Interviewer: The target is the bacterial RNA-binding protein KhpA: MAVTDAVELIVKMLVKYPEDVGIQVNSFEPEEEDLSQLDISLQVHPDDRGRVIGRRGKTINALRTVIKAAAVKSQQRINIEVLDN

The starting antibody Fv, numbered sequentially along each chain, is: VH: EVQLVESGAEVKKPGASVKVSCKASGYTFTKYLIHWVRQAPGQRLEWMGWIHPRNGKKKYSQKFQDRVTITRDTSASTAYMELSSLRSEDTAIYYCAREFRQEIIFGGKRTLEYEIYWGQGTLVTVSS VL: QSALTQPASVSGSPGQSITISCTGTSSDVGKLKYVSWFQQHPGKAPKLMLYDVSKRPSGVSSRFSGSKSGNTASLTISGLQAEDEADYYCSSLPSSYIWVFGGGTKLTVL

Predicted starting complex, target first:
Amino acid sequence: MAVTDAVELIVKMLVKYPEDVGIQVNSFEPEEEDLSQLDISLQVHPDDRGRVIGRRGKTINALRTVIKAAAVKSQQRINIEVLDN
Amino acid sequence: EVQLVESGAEVKKPGASVKVSCKASGYTFTKYLIHWVRQAPGQRLEWMGWIHPRNGKKKYSQKFQDRVTITRDTSASTAYMELSSLRSEDTAIYYCAREFRQEIIFGGKRTLEYEIYWGQGTLVTVSS
Amino acid sequence: QSALTQPASVSGSPGQSITISCTGTSSDVGKLKYVSWFQQHPGKAPKLMLYDVSKRPSGVSSRFSGSKSGNTASLTISGLQAEDEADYYCSSLPSSYIWVFGGGTKLTVL
Repeated sequence: MAVTDAVELIVKMLVKYPEDVGIQVNSFEPEEEDLSQLDISLQVHPDDRGRVIGRRGKTINALRTVIKAAAVKSQQRINIEVLDN
Repeated sequence: EVQLVESGAEVKKPGASVKVSCKASGYTFTKYLIHWVRQAPGQRLEWMGWIHPRNGKKKYSQKFQDRVTITRDTSASTAYMELSSLRSEDTAIYYCAREFRQEIIFGGKRTLEYEIYWGQGTLVTVSS
Repeated sequence: QSALTQPASVSGSPGQSITISCTGTSSDVGKLKYVSWFQQHPGKAPKLMLYDVSKRPSGVSSRFSGSKSGNTASLTISGLQAEDEADYYCSSLPSSYIWVFGGGTKLTVL
């Protein structure tokens, strides 16, 4: 999916250890209702967790904003979280 | 570990209602559908409906839609199934089940993980 | 109503292979796109054995395999063992928003 590809690309560009980036994608697509749901969980190297979140969450919130804007065309509700180690 | 713990066995009279709870732990409750499935003694599995815990959207089986209500409490990570106007043929074990479906992207590979996690079942006996 | 038909029972001897069929109707519900198989021992909740016709969840023995031809899915158990004696259900899982189960097949190991 284009949205998940964008998330993967951006996170890999943010981190020191891009080979440790993992993405878990859970989707729910209702039959007739307008919004599908996409839950994205990010796994990164423990030393990279702070880079992805950023000071006071500014980096992860910027990622959320960009991805949610991109998802308007696909009529998806997006949730993005960073997994604990 | 993922756990779905259902409320205890119940005995009801015809015409009454029953509400079975399903408390989830070990995962993010709002991410995955919860299904309700029943099995009368010696009978096949019967799907009753599902709820999506994040938004409360639900779908009921046509057989049960007039009598079943499925709800959830996200603060308690608990789903509920209520069946009204009970009859003797509603005697069954009632299961909650979490449908786990996700795509994993790691090391240049894309794989699907799929599992159904079941509660232990709740026996509901309807007798006069 | 049932959209998935299974034989009521099958039997086999230890070490043999057996096959359980699951036949759908021509409707969208019976088209078996996302067929799963469940094993159920008496008094226990069902256990997922196969999904997406032929994929095994982690921890399921490779003795369990699946296939589909037309509107018939098949579960094959090779090297049959006594503990394989159980009820087996096929299902079409809810990419269609409706979860449909077959009537179940009782496997007896003789």

All structures and binding outcomes here are computed predictions, not experimental measurements.

The first candidate is heavy R110Y, replacing a CDR-H3 arginine that forms a salt bridge with target D5. Is it predicted to compromise binding relative to the start?

Designer: Yes, severely. The variant cannot be placed reliably on the target. Tyrosine has no positive charge to pair with D5, which probably explains the loss.

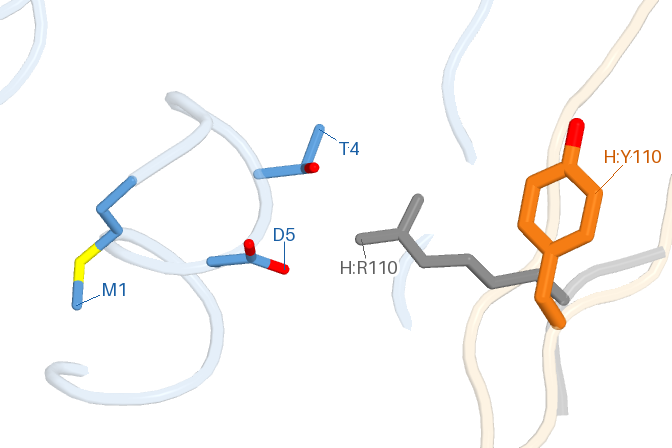
Heavy R110Y is shown with the old side chain gray, the new one orange, and target M1, T4 and D5 blue. In every panel, a dashed line is a polar contact in that particular model; only those that persist from model to model count as bonds in the text.

Interviewer: Does heavy R110K, at that same bridge to target D5, weaken or strengthen the modelled association?

Designer: It does neither appreciably. Lysine keeps the salt bridge, suggesting that charge is what matters here. The starting design remains the running best.

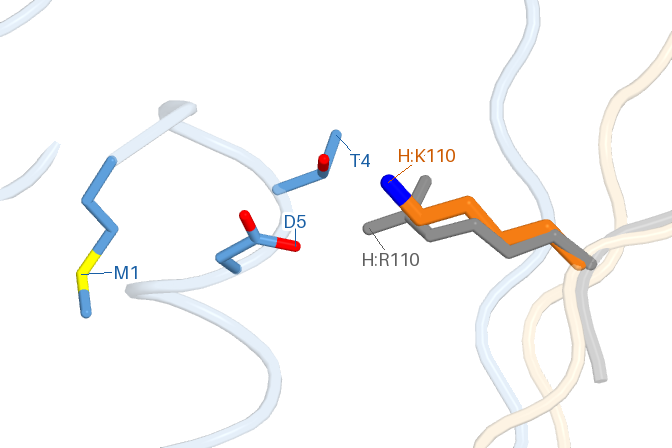
Heavy R110K is shown with target M1, T4 and D5.

Interviewer: In heavy R54K+K57N+E103I, the original R54 pairs with target D39, K57 has no stable contact, and E103 hydrogen-bonds to target V25, backbone to backbone. How would you classify the effect on binding?

Designer: Predicted binding decreases, so these substitutions are dropped. Heavy I103 keeps the backbone bond, but heavy K54 loses the salt bridge and heavy N57 stays unengaged. Heavy K31, W50 and R101 also lose contacts with target S41, F28 and N26, respectively. The missing bridge may contribute, but no substitution is tested alone.

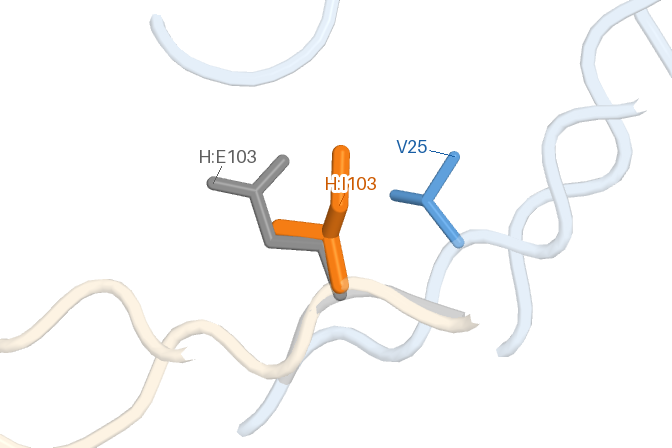
Heavy E103I is shown with target V25.

Interviewer: Heavy I105 rests against target I23, and their backbones share a hydrogen bond. Does heavy I105T reduce affinity?

Designer: Yes, predicted affinity falls sharply, and no dependable bound arrangement emerges. The smaller, more polar threonine probably cannot replace isoleucine's hydrophobic packing. Isoleucine stays.

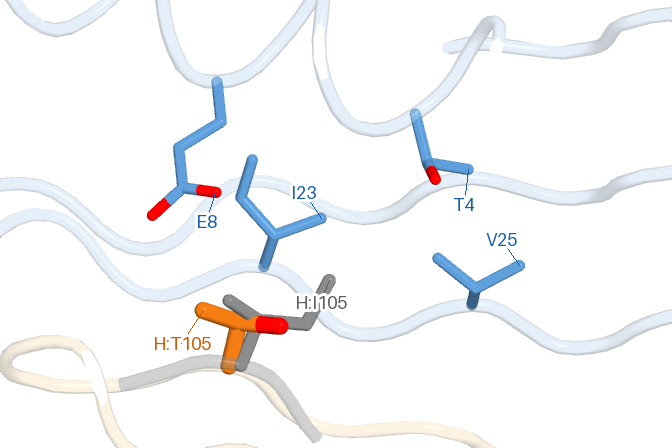
Heavy I105T is shown with target T4, E8, I23 and V25.

Interviewer: Light S96, in CDR-L3, only grazes target E31. Is light S96H something I'd regret ordering?

Designer: Not really; predicted binding is about unchanged. Histidine also just brushes E31, so this position seems peripheral. The running best keeps serine.

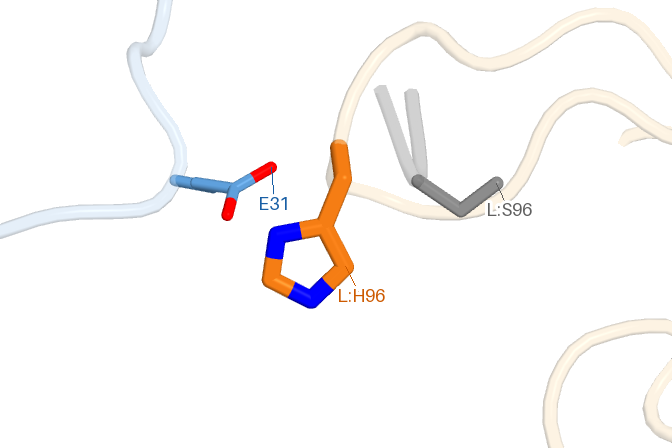
Light S96H is shown with target E31.

Interviewer: Heavy N55, in CDR-H2, scarcely reaches target Q37. Does heavy N55Y hold onto the target as well as before?

Designer: Yes, and it is predicted to hold better. Tyrosine lies against target Q37 and hydrogen-bonds to it and to target D39, while heavy Q102 gains a hydrogen bond to target Q24. The longer side chain apparently spans a gap that asparagine leaves open. This becomes the running best.

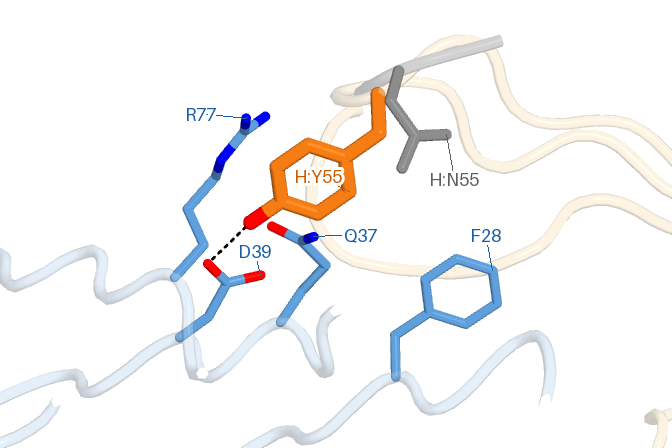
Heavy N55Y is shown with target F28, Q37, D39 and R77.

Interviewer: Nearby, heavy H52 sits against target F28. Does heavy H52D compromise binding relative to the running best?

Designer: Yes, the predicted loss is large, with no trustworthy placement of the antibody. Putting a charged carboxylate in place of a ring beside phenylalanine is probably costly. Histidine stays.

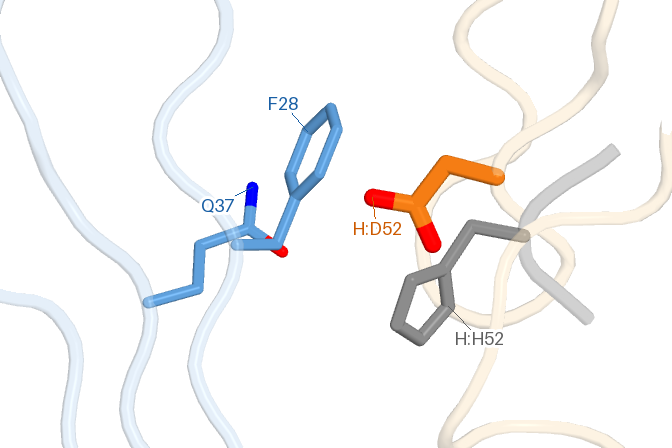
Heavy H52D is shown with target F28 and Q37.

Interviewer: Heavy L33, in CDR-H1, also leans on target F28. Does heavy L33Y weaken or strengthen the association?

Designer: Neither, by prediction. Tyrosine still contacts F28. Surrounding contacts shift: heavy R54 takes over from heavy K31 in pairing with target E81, for example, and K31 replaces heavy Q102 in hydrogen-bonding to target Q24. Gains and losses may cancel, and leucine is retained.

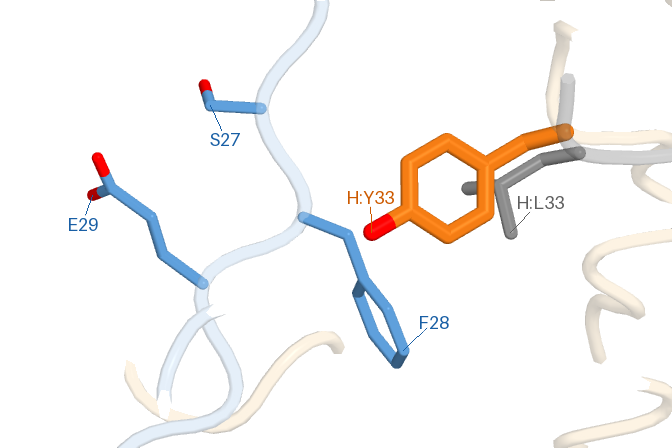
Heavy L33Y is shown with target S27, F28 and E29.

Interviewer: Consider heavy L33V + heavy Y55H + light S96T. The leucine contacts target F28, the tyrosine engages target Q37 and D39, and the serine now has no persistent partner. Is binding increased, decreased or unchanged?

Designer: Decreased in the prediction, so the running best stands. Heavy V33 still meets F28, and light T96 skims target E31. Heavy H55 keeps the hydrogen bond to Q37 but loses the packing there and the bond to D39. That is a plausible cause, though the other substitutions could contribute.

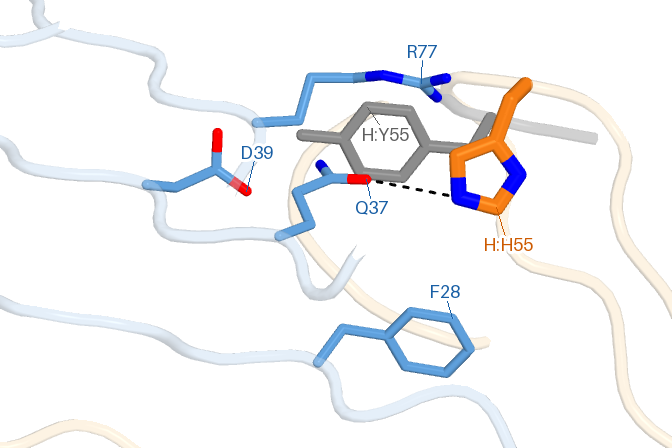
Heavy Y55H is shown with target F28, Q37, D39 and R77.

Interviewer: In the running best, heavy K57 of CDR-H2 lies along target F28 and forms a salt bridge with target D34. Does heavy K57Y reduce affinity?

Designer: No, computed affinity increases. Tyrosine gives up the bridge but covers target F28 and P30, and a ring likely suits that nonpolar surface. Neighbouring contacts rearrange just as with heavy L33Y, so those shifts alone seem unlikely to explain the gain. This candidate is the new running best.

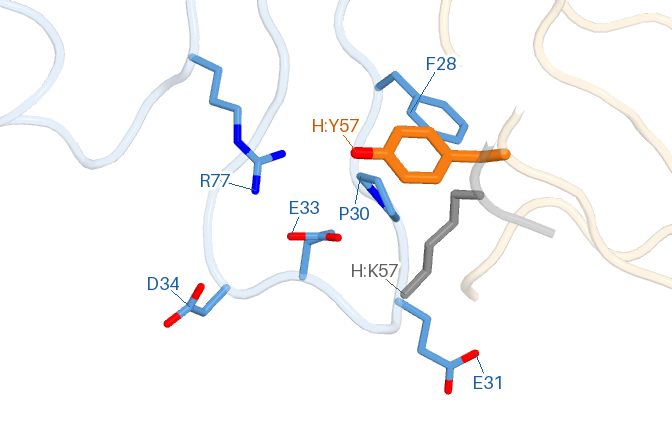
Heavy K57Y is shown with target residues including F28, P30, D34 and R77.

Interviewer: Heavy F100K + heavy G107R + light V35L changes CDR-H3 and CDR-L1 residues that have no lasting target contact. Does this candidate hold on as well as before?

Designer: Yes, and the modelled hold is better, so all three carry forward. Heavy R107 forms a salt bridge with target D20 and a hydrogen bond to the backbone of target E19. Heavy K100 and light L35 remain unengaged, and heavy R101 loses its backbone hydrogen bond to target N26. Arginine plausibly complements this acidic patch, but the gain belongs to the combination.

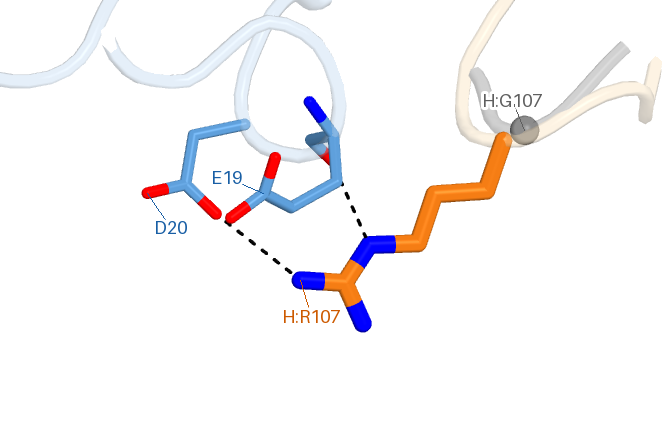
Heavy G107R is shown with target E19 and D20.

Interviewer: Heavy Y32 lightly touches target N26. Heavy E103 and I105 pair with the backbone of target V25 and I23, respectively, and I105 also packs there. Would I regret ordering heavy Y32I+E103D+I105V?

Designer: Probably; predicted binding gets much worse, and the candidate is set aside. Heavy I32 still grazes N26 and the backbone bonds survive, but heavy V105 no longer packs against I23. Heavy K31 also trades its hydrogen bond to target Q24 for a bridge to target E81. Valine may be too short, although its effect isn't isolated.

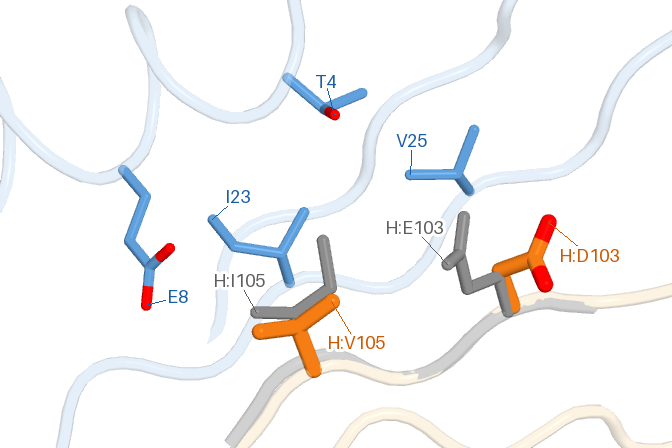
Heavy E103D+I105V is shown with target T4, E8, I23 and V25.

Interviewer: Does heavy I105S, replacing that same isoleucine against target I23, compromise binding?

Designer: Yes, it is expected to weaken binding, so isoleucine stays. Serine keeps the backbone bond and adds a hydrogen bond to target E8, which apparently cannot offset the lost packing. The contacts don't establish why threonine fares worse still.

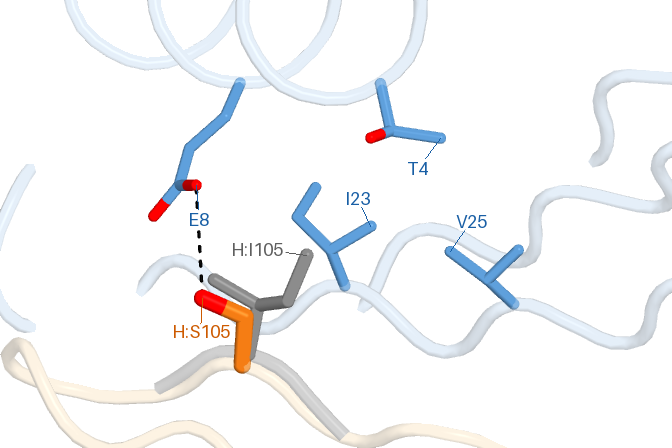
Heavy I105S is shown with target T4, E8, I23 and V25.

Interviewer: Heavy E103 meets target V25 through its backbone. Does heavy E103Y weaken or strengthen the association?

Designer: Neither, as modelled. The backbone bond persists, as with isoleucine and aspartate, suggesting it depends little on the side chain. Heavy I104 gains packing against target Q24, while heavy Q102 loses packing against target N26. Glutamate is kept.

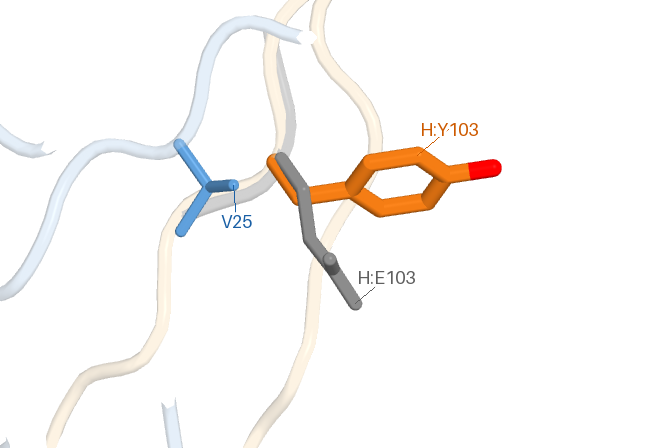
Heavy E103Y is shown with target V25.

Interviewer: Heavy R107 engages target D20 and the backbone of target E19. How would you classify the effect of heavy R107K?

Designer: Predicted binding is essentially unchanged, and arginine stays. Lysine loses those bonds and merely brushes target E19 and V21, so the contacts don't explain the tie. Positive charge near the patch may suffice, or heavy F100K and light V35L may account for the earlier gain.

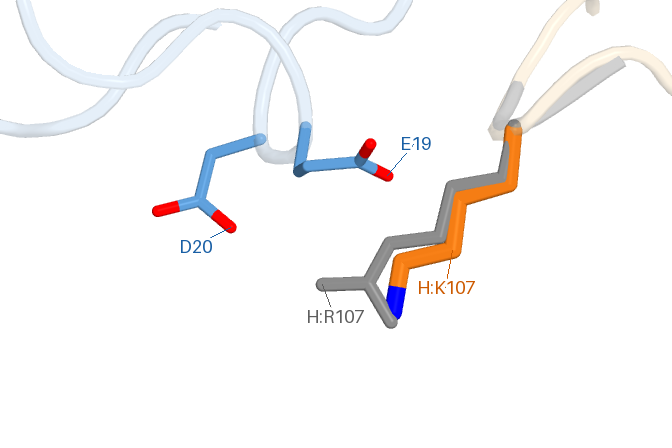
Heavy R107K is shown with target E19 and D20.

Interviewer: Which design is best overall?

Designer: It carries heavy N55Y+K57Y+F100K+G107R and light V35L. It is predicted to bind far better than the start, with a confidently modelled interface.

Its sequence is: VH: EVQLVESGAEVKKPGASVKVSCKASGYTFTKYLIHWVRQAPGQRLEWMGWIHPRYGYKKYSQKFQDRVTITRDTSASTAYMELSSLRSEDTAIYYCAREKRQEIIFRGKRTLEYEIYWGQGTLVTVSS VL: QSALTQPASVSGSPGQSITISCTGTSSDVGKLKYLSWFQQHPGKAPKLMLYDVSKRPSGVSSRFSGSKSGNTASLTISGLQAEDEADYYCSSLPSSYIWVFGGGTKLTVL

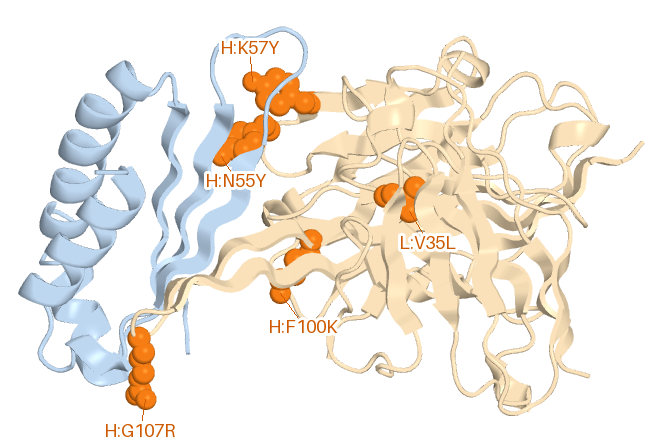
The whole final complex is shown with the target pale blue, the binder pale orange, and side chains that differ from the start as orange spheres.

Interviewer: What does this target want from a binder?

Designer: The predictions favor nonpolar or aromatic side chains around target F28, supplied by heavy L33, W50, H52 and Y57, plus heavy Y55 reaching target Q37 and D39. In CDR-H3, they favor backbone pairing with target I23 and V25, with hydrophobic isoleucine at heavy 105 and more latitude at heavy 103.

Positive side chains suit the acidic surroundings: heavy R54 by target D39 and E81, heavy K59 by target E31, and arginine or lysine at heavy 110 by target D5. Either also serves at heavy 107. The predictions argue against aspartate at heavy 52, uncharged tyrosine at heavy 110, and small polar residues at heavy 105.